# Mutating a nanobody against UPF0102 protein AKN88_09370

The target was UPF0102 protein AKN88_09370 from *Thiopseudomonas alkaliphila*.

Target sequence: MQPPNTRQLGQHYEVLAAQYLQRAGLALLQTNWSCRYGEIDLICGQDNLLIFVEVRFRRHHQWGGALESITALKQQKLTRSAQAFLQQHPHYQHLACRFDAVFISKMPDNSLDFNWIENAFGV

Starting nanobody, numbered sequentially: QVQLQESGGGLVQAGGSLRLSCAASGSIGDIAGMGWYRQAPGKQRELVAVIVGDIIAYADSVKGRFTISRDNAKNTVYLQMDSLRPEDTAVYYCNATIYDGKYYEYWGQGTQVTVSS

Backbone model:
């Protein structure tokens, strides 16, 4: 049985990441929001903070390089997509914004490791 | 340990319907999510539908035709498959994510669905 590739697994692990973040106290505002510049996996809120979240799944745990997998091109697309989101949702325009990442890795004991990186990149 | 048992597969004509079930048993604690994947011969396994908490997601290829639902009392997830097409032919696998201090992922053995023209 071939394992699914990262794209085919994306929605599953995005929804798991959403629940993980909700348990940590974030409010889930949107999932898989799309515009002509790209897609934002999760959009969350906390107090007066709007948080755009990139979710990545890796089949095998790695010690490093997780954050480097979010390329400069992807960061640019995420930033432009966040700007488009704010233009379409004026109610959120007064909020401070942040970009986070959640990396999910499959561990040998069949558990999932969640590594939530706040402020994964600057804008 | 958790065991997942799929049932409800079989042979059906195009345009027909099937309902799949997947019951979780064992040390099932807190089921964070359950869902369905499928794999046709020589193809990669793909997501069909998933429920995690109150969030439901479907693959684009099945939206409007398939409906996922869950019976928490029975620790069972269902996939109602309507308007079946030959391209839906695959082994359908149940997946469950269990929270017990960590998230643990489990897979069923699969149930065959064959849609004839």
């Amino acid at each position: 049985m071939q394992p699914p590739n990262t794209r085919q697994l994306g929605q599953h692990y995005e929804v798991l990441a959403a629940q993980y973040l909700q348990r940590a106290g974030l409010a889930l505002l949107q999932t898989n929001w799309s515009c002509r510049y790209g897609e934002i996996d999760l959009i969350c809120g906390q107090d007066n903070l709007l948080i755009f979240v990139e979710v990545r799944f890796r089949r095998h745990h790695q010690w490093g390089g997780a954050l480097e997998s979010i390329t400069a091109l992807k960061q640019q697309k995420l930033t432009r997509s966040a700007q488009a989101f704010l233009q379409q949702h004026p109610h959120y325009q007064h909020l401070a914004c942040r970009f986070d990442a959640v990396f999910i890795s499959k561990m040998p004991d069949n558990s999932l490791d969640f590594n939530w990186i706040e402020n994964a990149f600057g804008v | 340990q958790v065991q997942l048992q799929e049932s409800g597969g079989g042979l059906v004509q195009a345009g027909g319907s099937l309902r799949l079930s997947c019951a979780a048993s064992g040390s099932i604690g807190d089921i964070a999510g359950m869902g369905w994947y499928r794999q046709a011969p020589g193809k990669q396994r793909e997501l069909v539908a998933v429920i995690v908490g109150d969030i439901i997601a479907y693959a684009d290829s099945v939206k409007g035709r398939f409906t996922i639902s869950r019976d928490n009392a029975k620790n069972t997830v269902y996939l109602q498959m309507d308007s079946l097409r030959p391209e839906d032919t695959a082994v359908y696998y149940c997946n469950a994510t269990i929270y017990d201090g960590k998230y643990y992922e489990y897979w069923g053995q699969g149930t065959q669905v064959t849609v004839s023209s």

All structures and binding outcomes here came from computed models of the complex, not from measurements.

## 1. T97V/Y106H

The CDR3 mutations T97V/Y106H ranked level with the starting design, which remained the incumbent. Valine lay against target L16 as threonine had, suggesting that the hydroxyl was dispensable. Binder Y106 had only grazed target N110, and histidine found no steady partner.

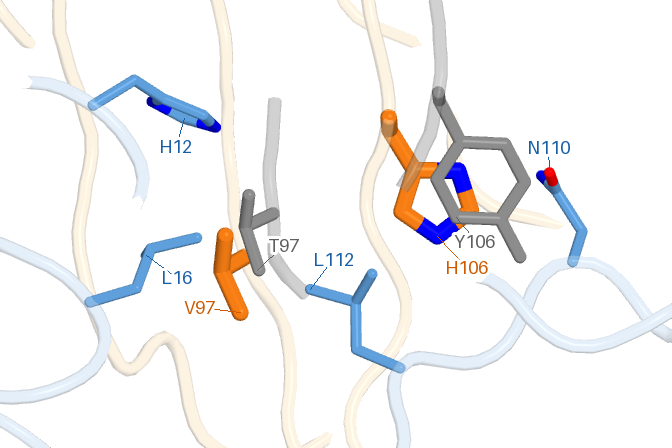
T97V/Y106H near target H12, L16, N110 and L112, with old side chains gray, new ones orange and target residues blue. Throughout, dashed lines are the polar contacts of just the one model drawn; the discussion ignores those that don't recur across predictions.

## 2. D30Y/Y106R

D30Y/Y106R left the modelled interaction about unchanged and was not kept. In CDR1, Y30 traded a salt bridge with target R23 for packing against it and a hydrogen bond to target Q19, possibly an even exchange. Binder R106 made no lasting contact.

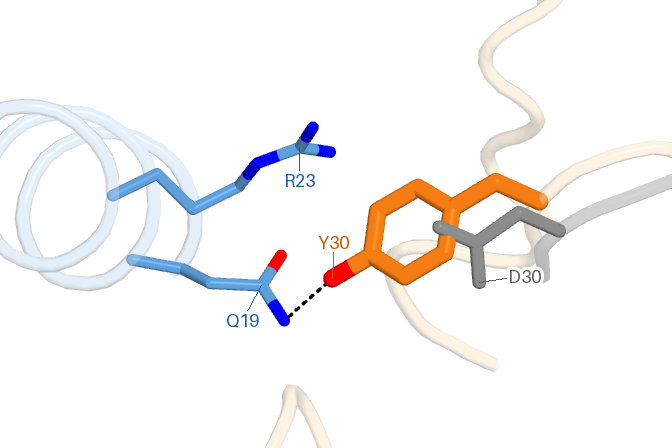
D30Y beside target Q19 and R23.

## 3. D30Y/A32Q/Y99Q/E105I

With D30Y/A32Q/Y99Q/E105I, spanning CDR1 and CDR3, the nanobody ranked far lower and could not be placed reliably. Binder E105 had formed a salt bridge with target K106 and hydrogen bonds with target Y13 and N110, whereas binder A32 and Y99 had hardly engaged. Isoleucine offers neither charge nor side-chain hydrogen bonds, making E105I the likeliest cause, though it was not isolated.

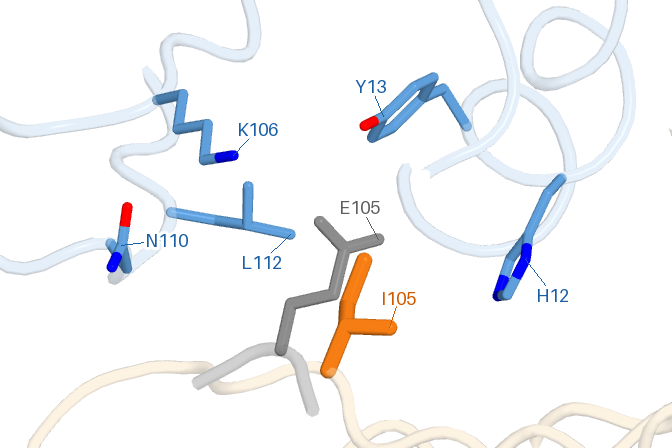
E105I with target H12, Y13, K106, N110 and L112.

## 4. Y103F/Y104D

The modelled interaction became much weaker with Y103F/Y104D in CDR3, and no trustworthy pose emerged. Binder Y103 had rested against target L112 and F114, pairing backbones with L112, while binder Y104 had covered target S111. Aspartate may have been repelled by nearby target D109, but losing the hydroxyl at 103 could also have mattered.

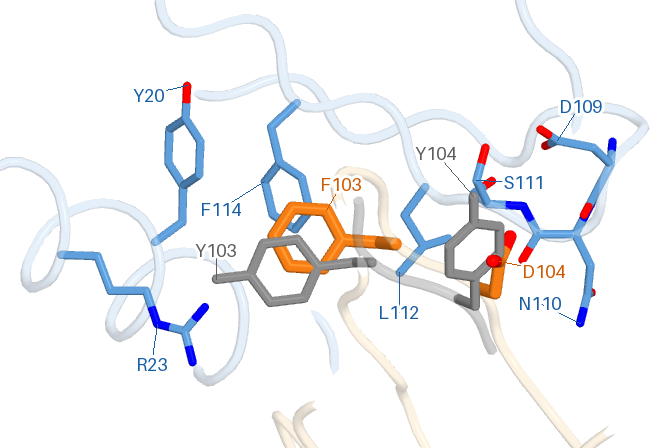
Y103F/Y104D laid onto the incumbent's pose, near target D109, S111, L112 and F114.

## 5. V52Y/G53D

V52Y/G53D, in CDR2, strengthened the modelled interaction and became the incumbent. Y52 kept valine's contacts with target V15, L16 and Q19, and reached along that helix to pack against and hydrogen-bond with H12. Where glycine had offered no side chain, D53 added a hydrogen bond to target Q19 and a salt bridge with target R23. Either mutation could have supplied the gain.

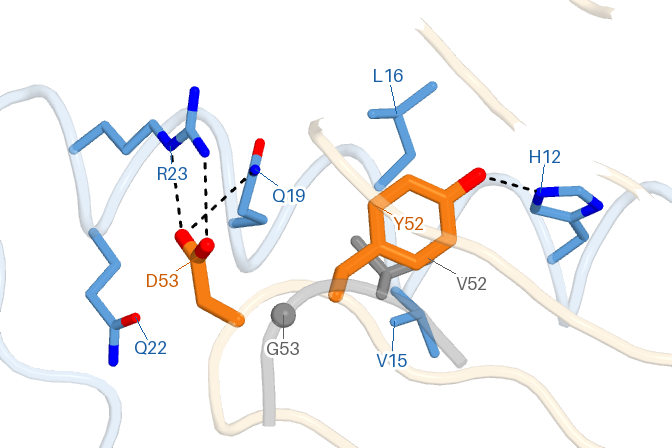
V52Y/G53D along target H12, V15, L16, Q19 and R23.

## 6. Y103K/Y104R

Y103K/Y104R ranked far below the incumbent, leaving the binding pose uncertain. The ring of binder Y103 had occupied a hydrophobic patch formed by target L16, L112 and F114, which a flexible, charged lysine probably suited poorly. The tyrosine facing target S111 was replaced too, so this mutant alone could not separate the effects.

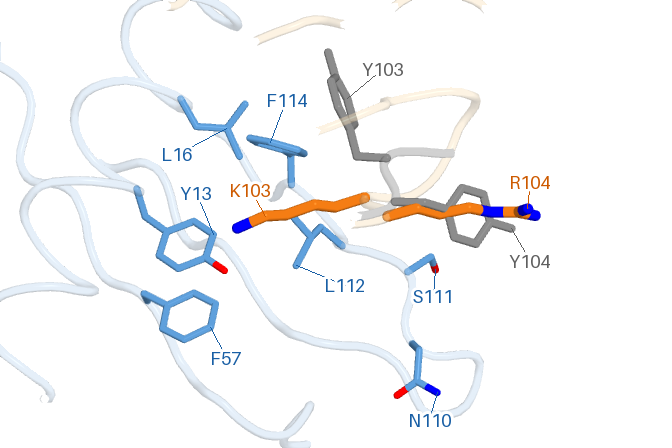
Y103K/Y104R laid onto the incumbent's pose, near target L16, S111, L112 and F114.

## 7. Y52V/D53G/D54G/I55L

The CDR2 mutant Y52V/D53G/D54G/I55L weakened the modelled interaction. Reverting positions 52 and 53 removed their polar bonds to target H12, Q19 and R23, which plausibly explained the drop. G54 also lost a faint contact with target Q22, and L55 held target V15 and L28 but no longer A18 or Q19.

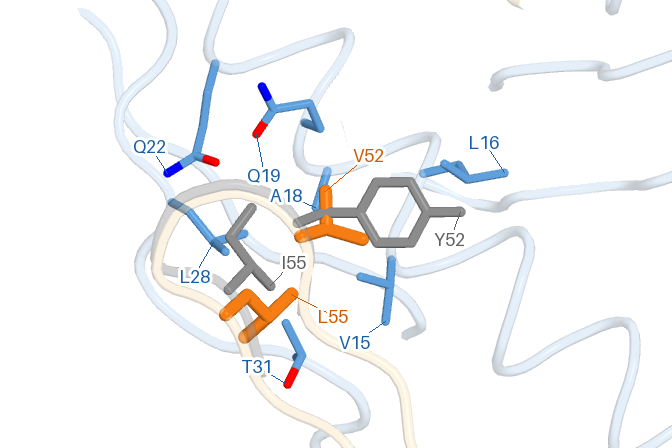
I55L and Y52V among target V15, L16, A18, Q19 and L28.

## 8. A32H/Y103H

A32H/Y103H ranked much lower. In CDR1, H32 hydrogen-bonded to target R23, replacing alanine's backbone bond to target Q19. Binder H103 retained the backbone pairing with target L112 and contact with F114, but stopped packing against L16 and L112. A smaller, more polar ring seemed to cover this patch poorly, although binder Y52 also lost its hold on target H12.

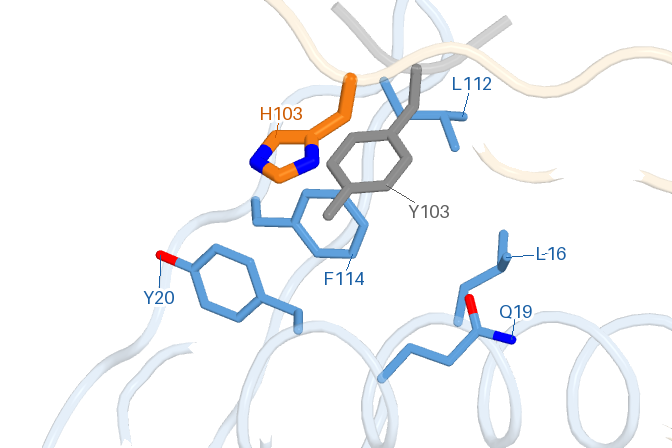
Y103H with target L16, Y20, L112 and F114.

## 9. A32I/V50I/Y52M/Y104I

The ranking hardly moved with A32I/V50I/Y52M/Y104I, spread over all three CDRs, and the incumbent stayed. I32 leaned on target Q19, while I50, M52 and I104 kept their predecessors' packing partners. Methionine spanned target H12 to Q19 without tyrosine's hydrogen bond, suggesting that reach mattered more than the hydroxyl at position 52.

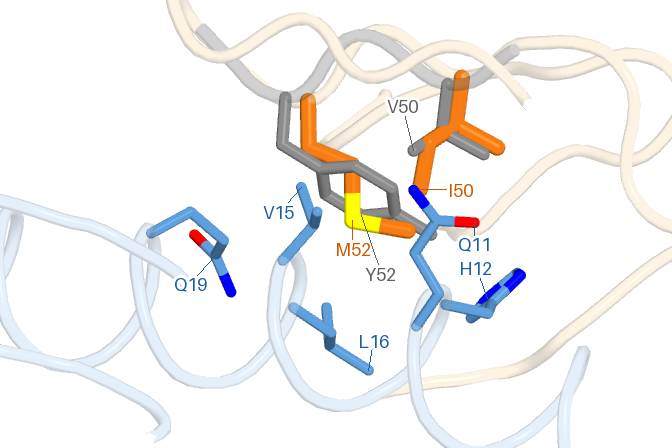
Y52M and V50I facing target H12, V15, L16 and Q19.

## 10. D54I/T97A

D54I/T97A roughly tied with the incumbent and was set aside. In CDR2, I54 gained packing against target A18, Q19 and Q22, while the shorter A97 in CDR3 nearly let go of target L16. Binder Y52 also lost contact with target H12, so gains and losses may have cancelled.

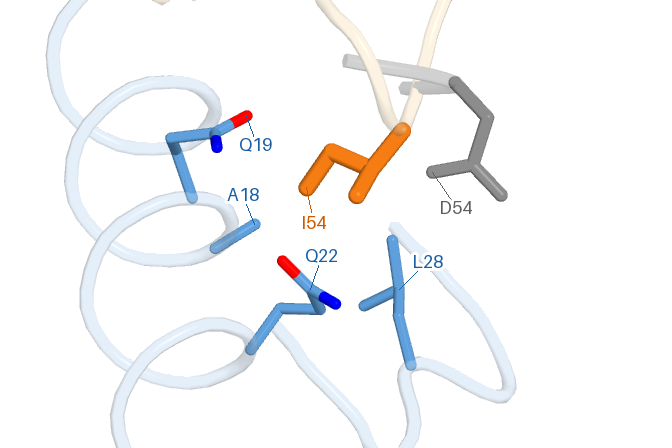
D54I near target A18, Q19, Q22 and L28.

## 11. V50L/Y103N

A far weaker modelled interaction followed V50L/Y103N, with no dependable placement of the nanobody. Small, polar asparagine was unlikely to replace tyrosine's ring against target L16, L112 and F114. Leucine in CDR2 might also have fitted badly where V50 had met target H12 and V15.

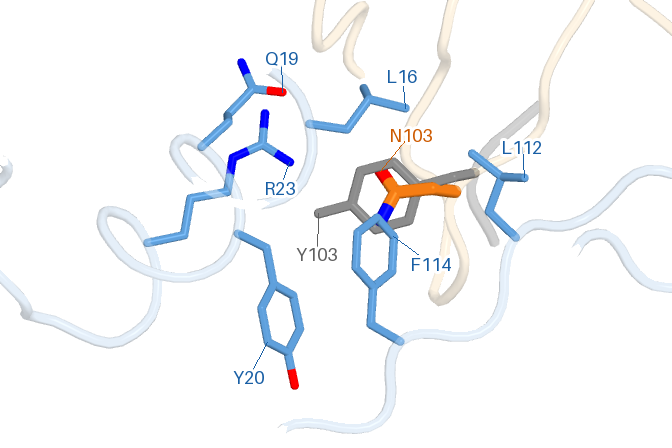
Y103N with target L16, Y20, L112 and F114.

## 12. D30N/I55E

D30N/I55E fell far down the ranking. Neutral N30 lost the CDR1 salt bridge with target R23. Binder I55 had nestled among target V15, A18, Q19 and L28, whereas glutamate only brushed L28. Because D30Y had been tolerated in mutant 2, putting a charge on this largely nonpolar surface seemed the greater cost.

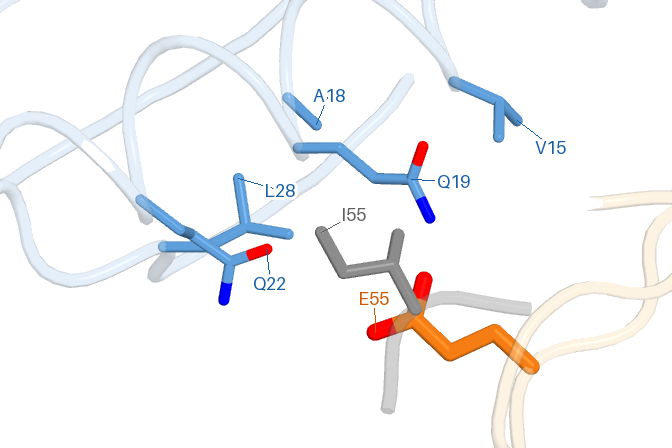
I55E near target V15, A18, Q19 and L28.

## 13. N95Y/G101R

N95Y/G101R, in CDR3, ranked higher and was carried forward. Asparagine had scarcely reached target H12, but the larger tyrosine packed against it, as aromatic rings often do with histidine. Binder position 101 had no steady contact before or after. The contacts therefore pointed to Y95, although neither mutation was tested alone.

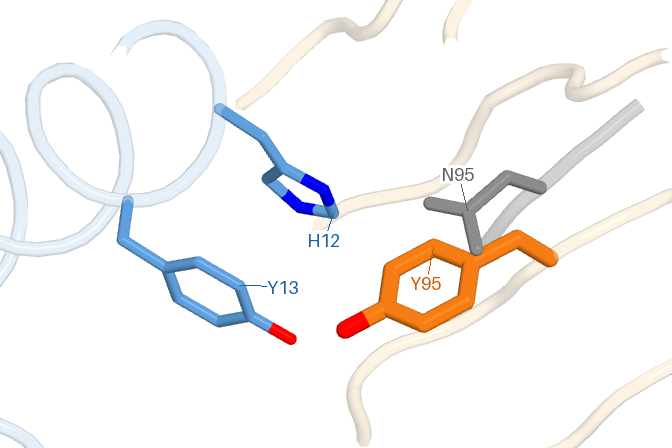
N95Y beside target H12 and Y13.

## 14. I55L/Y58R/K102R/Y104R

The modelled interaction grew stronger with I55L/Y58R/K102R/Y104R, which became the incumbent. In CDR2, L55 kept isoleucine's partners and R58 lost a backbone hydrogen bond to target Q11. In CDR3, the salt bridge with target D109 passed from position 102 to R104, which also hydrogen-bonded to that residue's backbone. Both CDR3 arginines lay against target S111.

The added hold on D109 may have driven the gain. Tolerance of Y104R here also implicated Y103K in mutant 6.

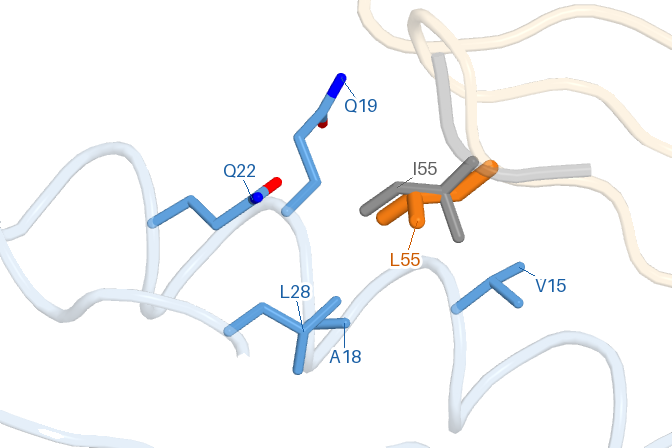
I55L among target V15, A18, Q19 and L28.

## 15. D30T/Y52I

D30T/Y52I ranked lower. I52 still met target V15, L16 and Q19 but fell short of H12. T30 could not sustain the salt bridge with target R23, and binder D53 lost its bridge to that arginine too. Shorter reach and lost charge pairing could both have contributed.

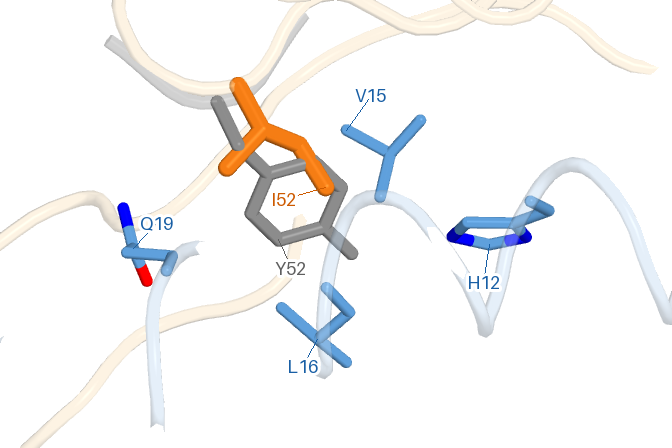
Y52I facing target H12, V15, L16 and Q19.

## 16. Y52D/Y95T/R102G/E105S

Y52D/Y95T/R102G/E105S made the modelled interaction far weaker and yielded no credible pose. It removed two rings that had met target H12, an arginine against target S111, and the glutamate paired with target Y13 and K106. It also put a charge where tyrosine had covered target V15 and L16. No single cause could be assigned.

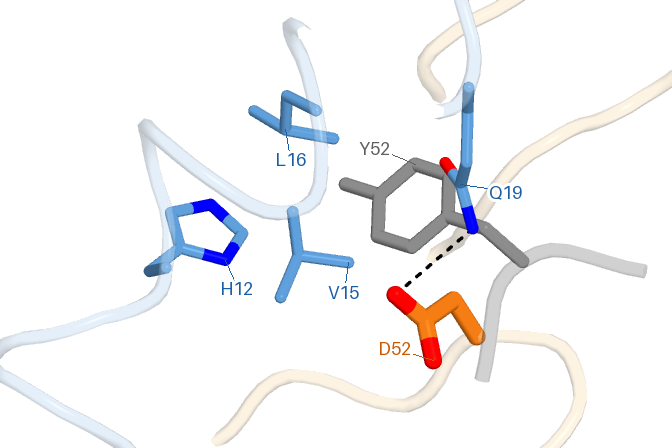
Y52D with target H12, V15, L16 and Q19.

## The final design and what the target favored

Mutant 14 was the best overall and ranked far above the start, carrying V52Y/G53D/I55L/Y58R/N95Y/G101R/K102R/Y104R.

Final sequence: QVQLQESGGGLVQAGGSLRLSCAASGSIGDIAGMGWYRQAPGKQRELVAVIYDDLIARADSVKGRFTISRDNAKNTVYLQMDSLRPEDTAVYYCYATIYDRRYREYWGQGTQVTVSS

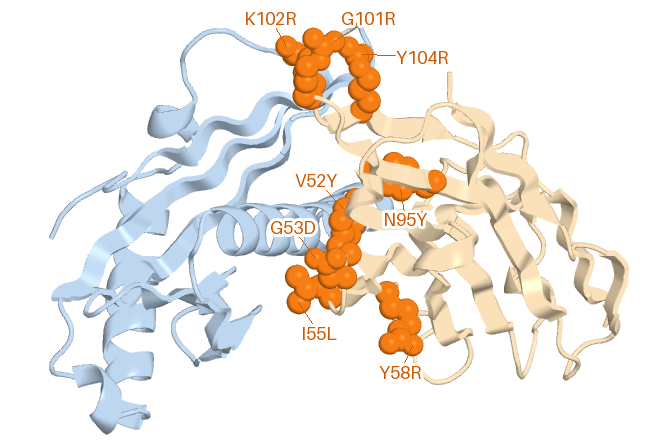
The final complex, with the target pale blue, the binder pale orange and side chains that differ from the start as orange spheres.

Mutations always came in groups, so individual preferences remained inferences. Along the target helix from H12 to R23, the predictions favored a long, uncharged side chain at binder position 52, tyrosine at 95, leucine or isoleucine at 55, and aspartates at 30 and 53 facing target R23. Against target K106 to F114, they favored binder Y103 covering the hydrophobic patch, R104 pairing with target D109, and E105 engaging target Y13 and K106, supported by backbone hydrogen bonds between the chains.

Binder positions 97 and 106 appeared tolerant. The predictions argued against acidic residues at 52, 55 or 104, shortening position 52, and replacing Y103 or E105: every mutant lacking either of those two ranked far lower.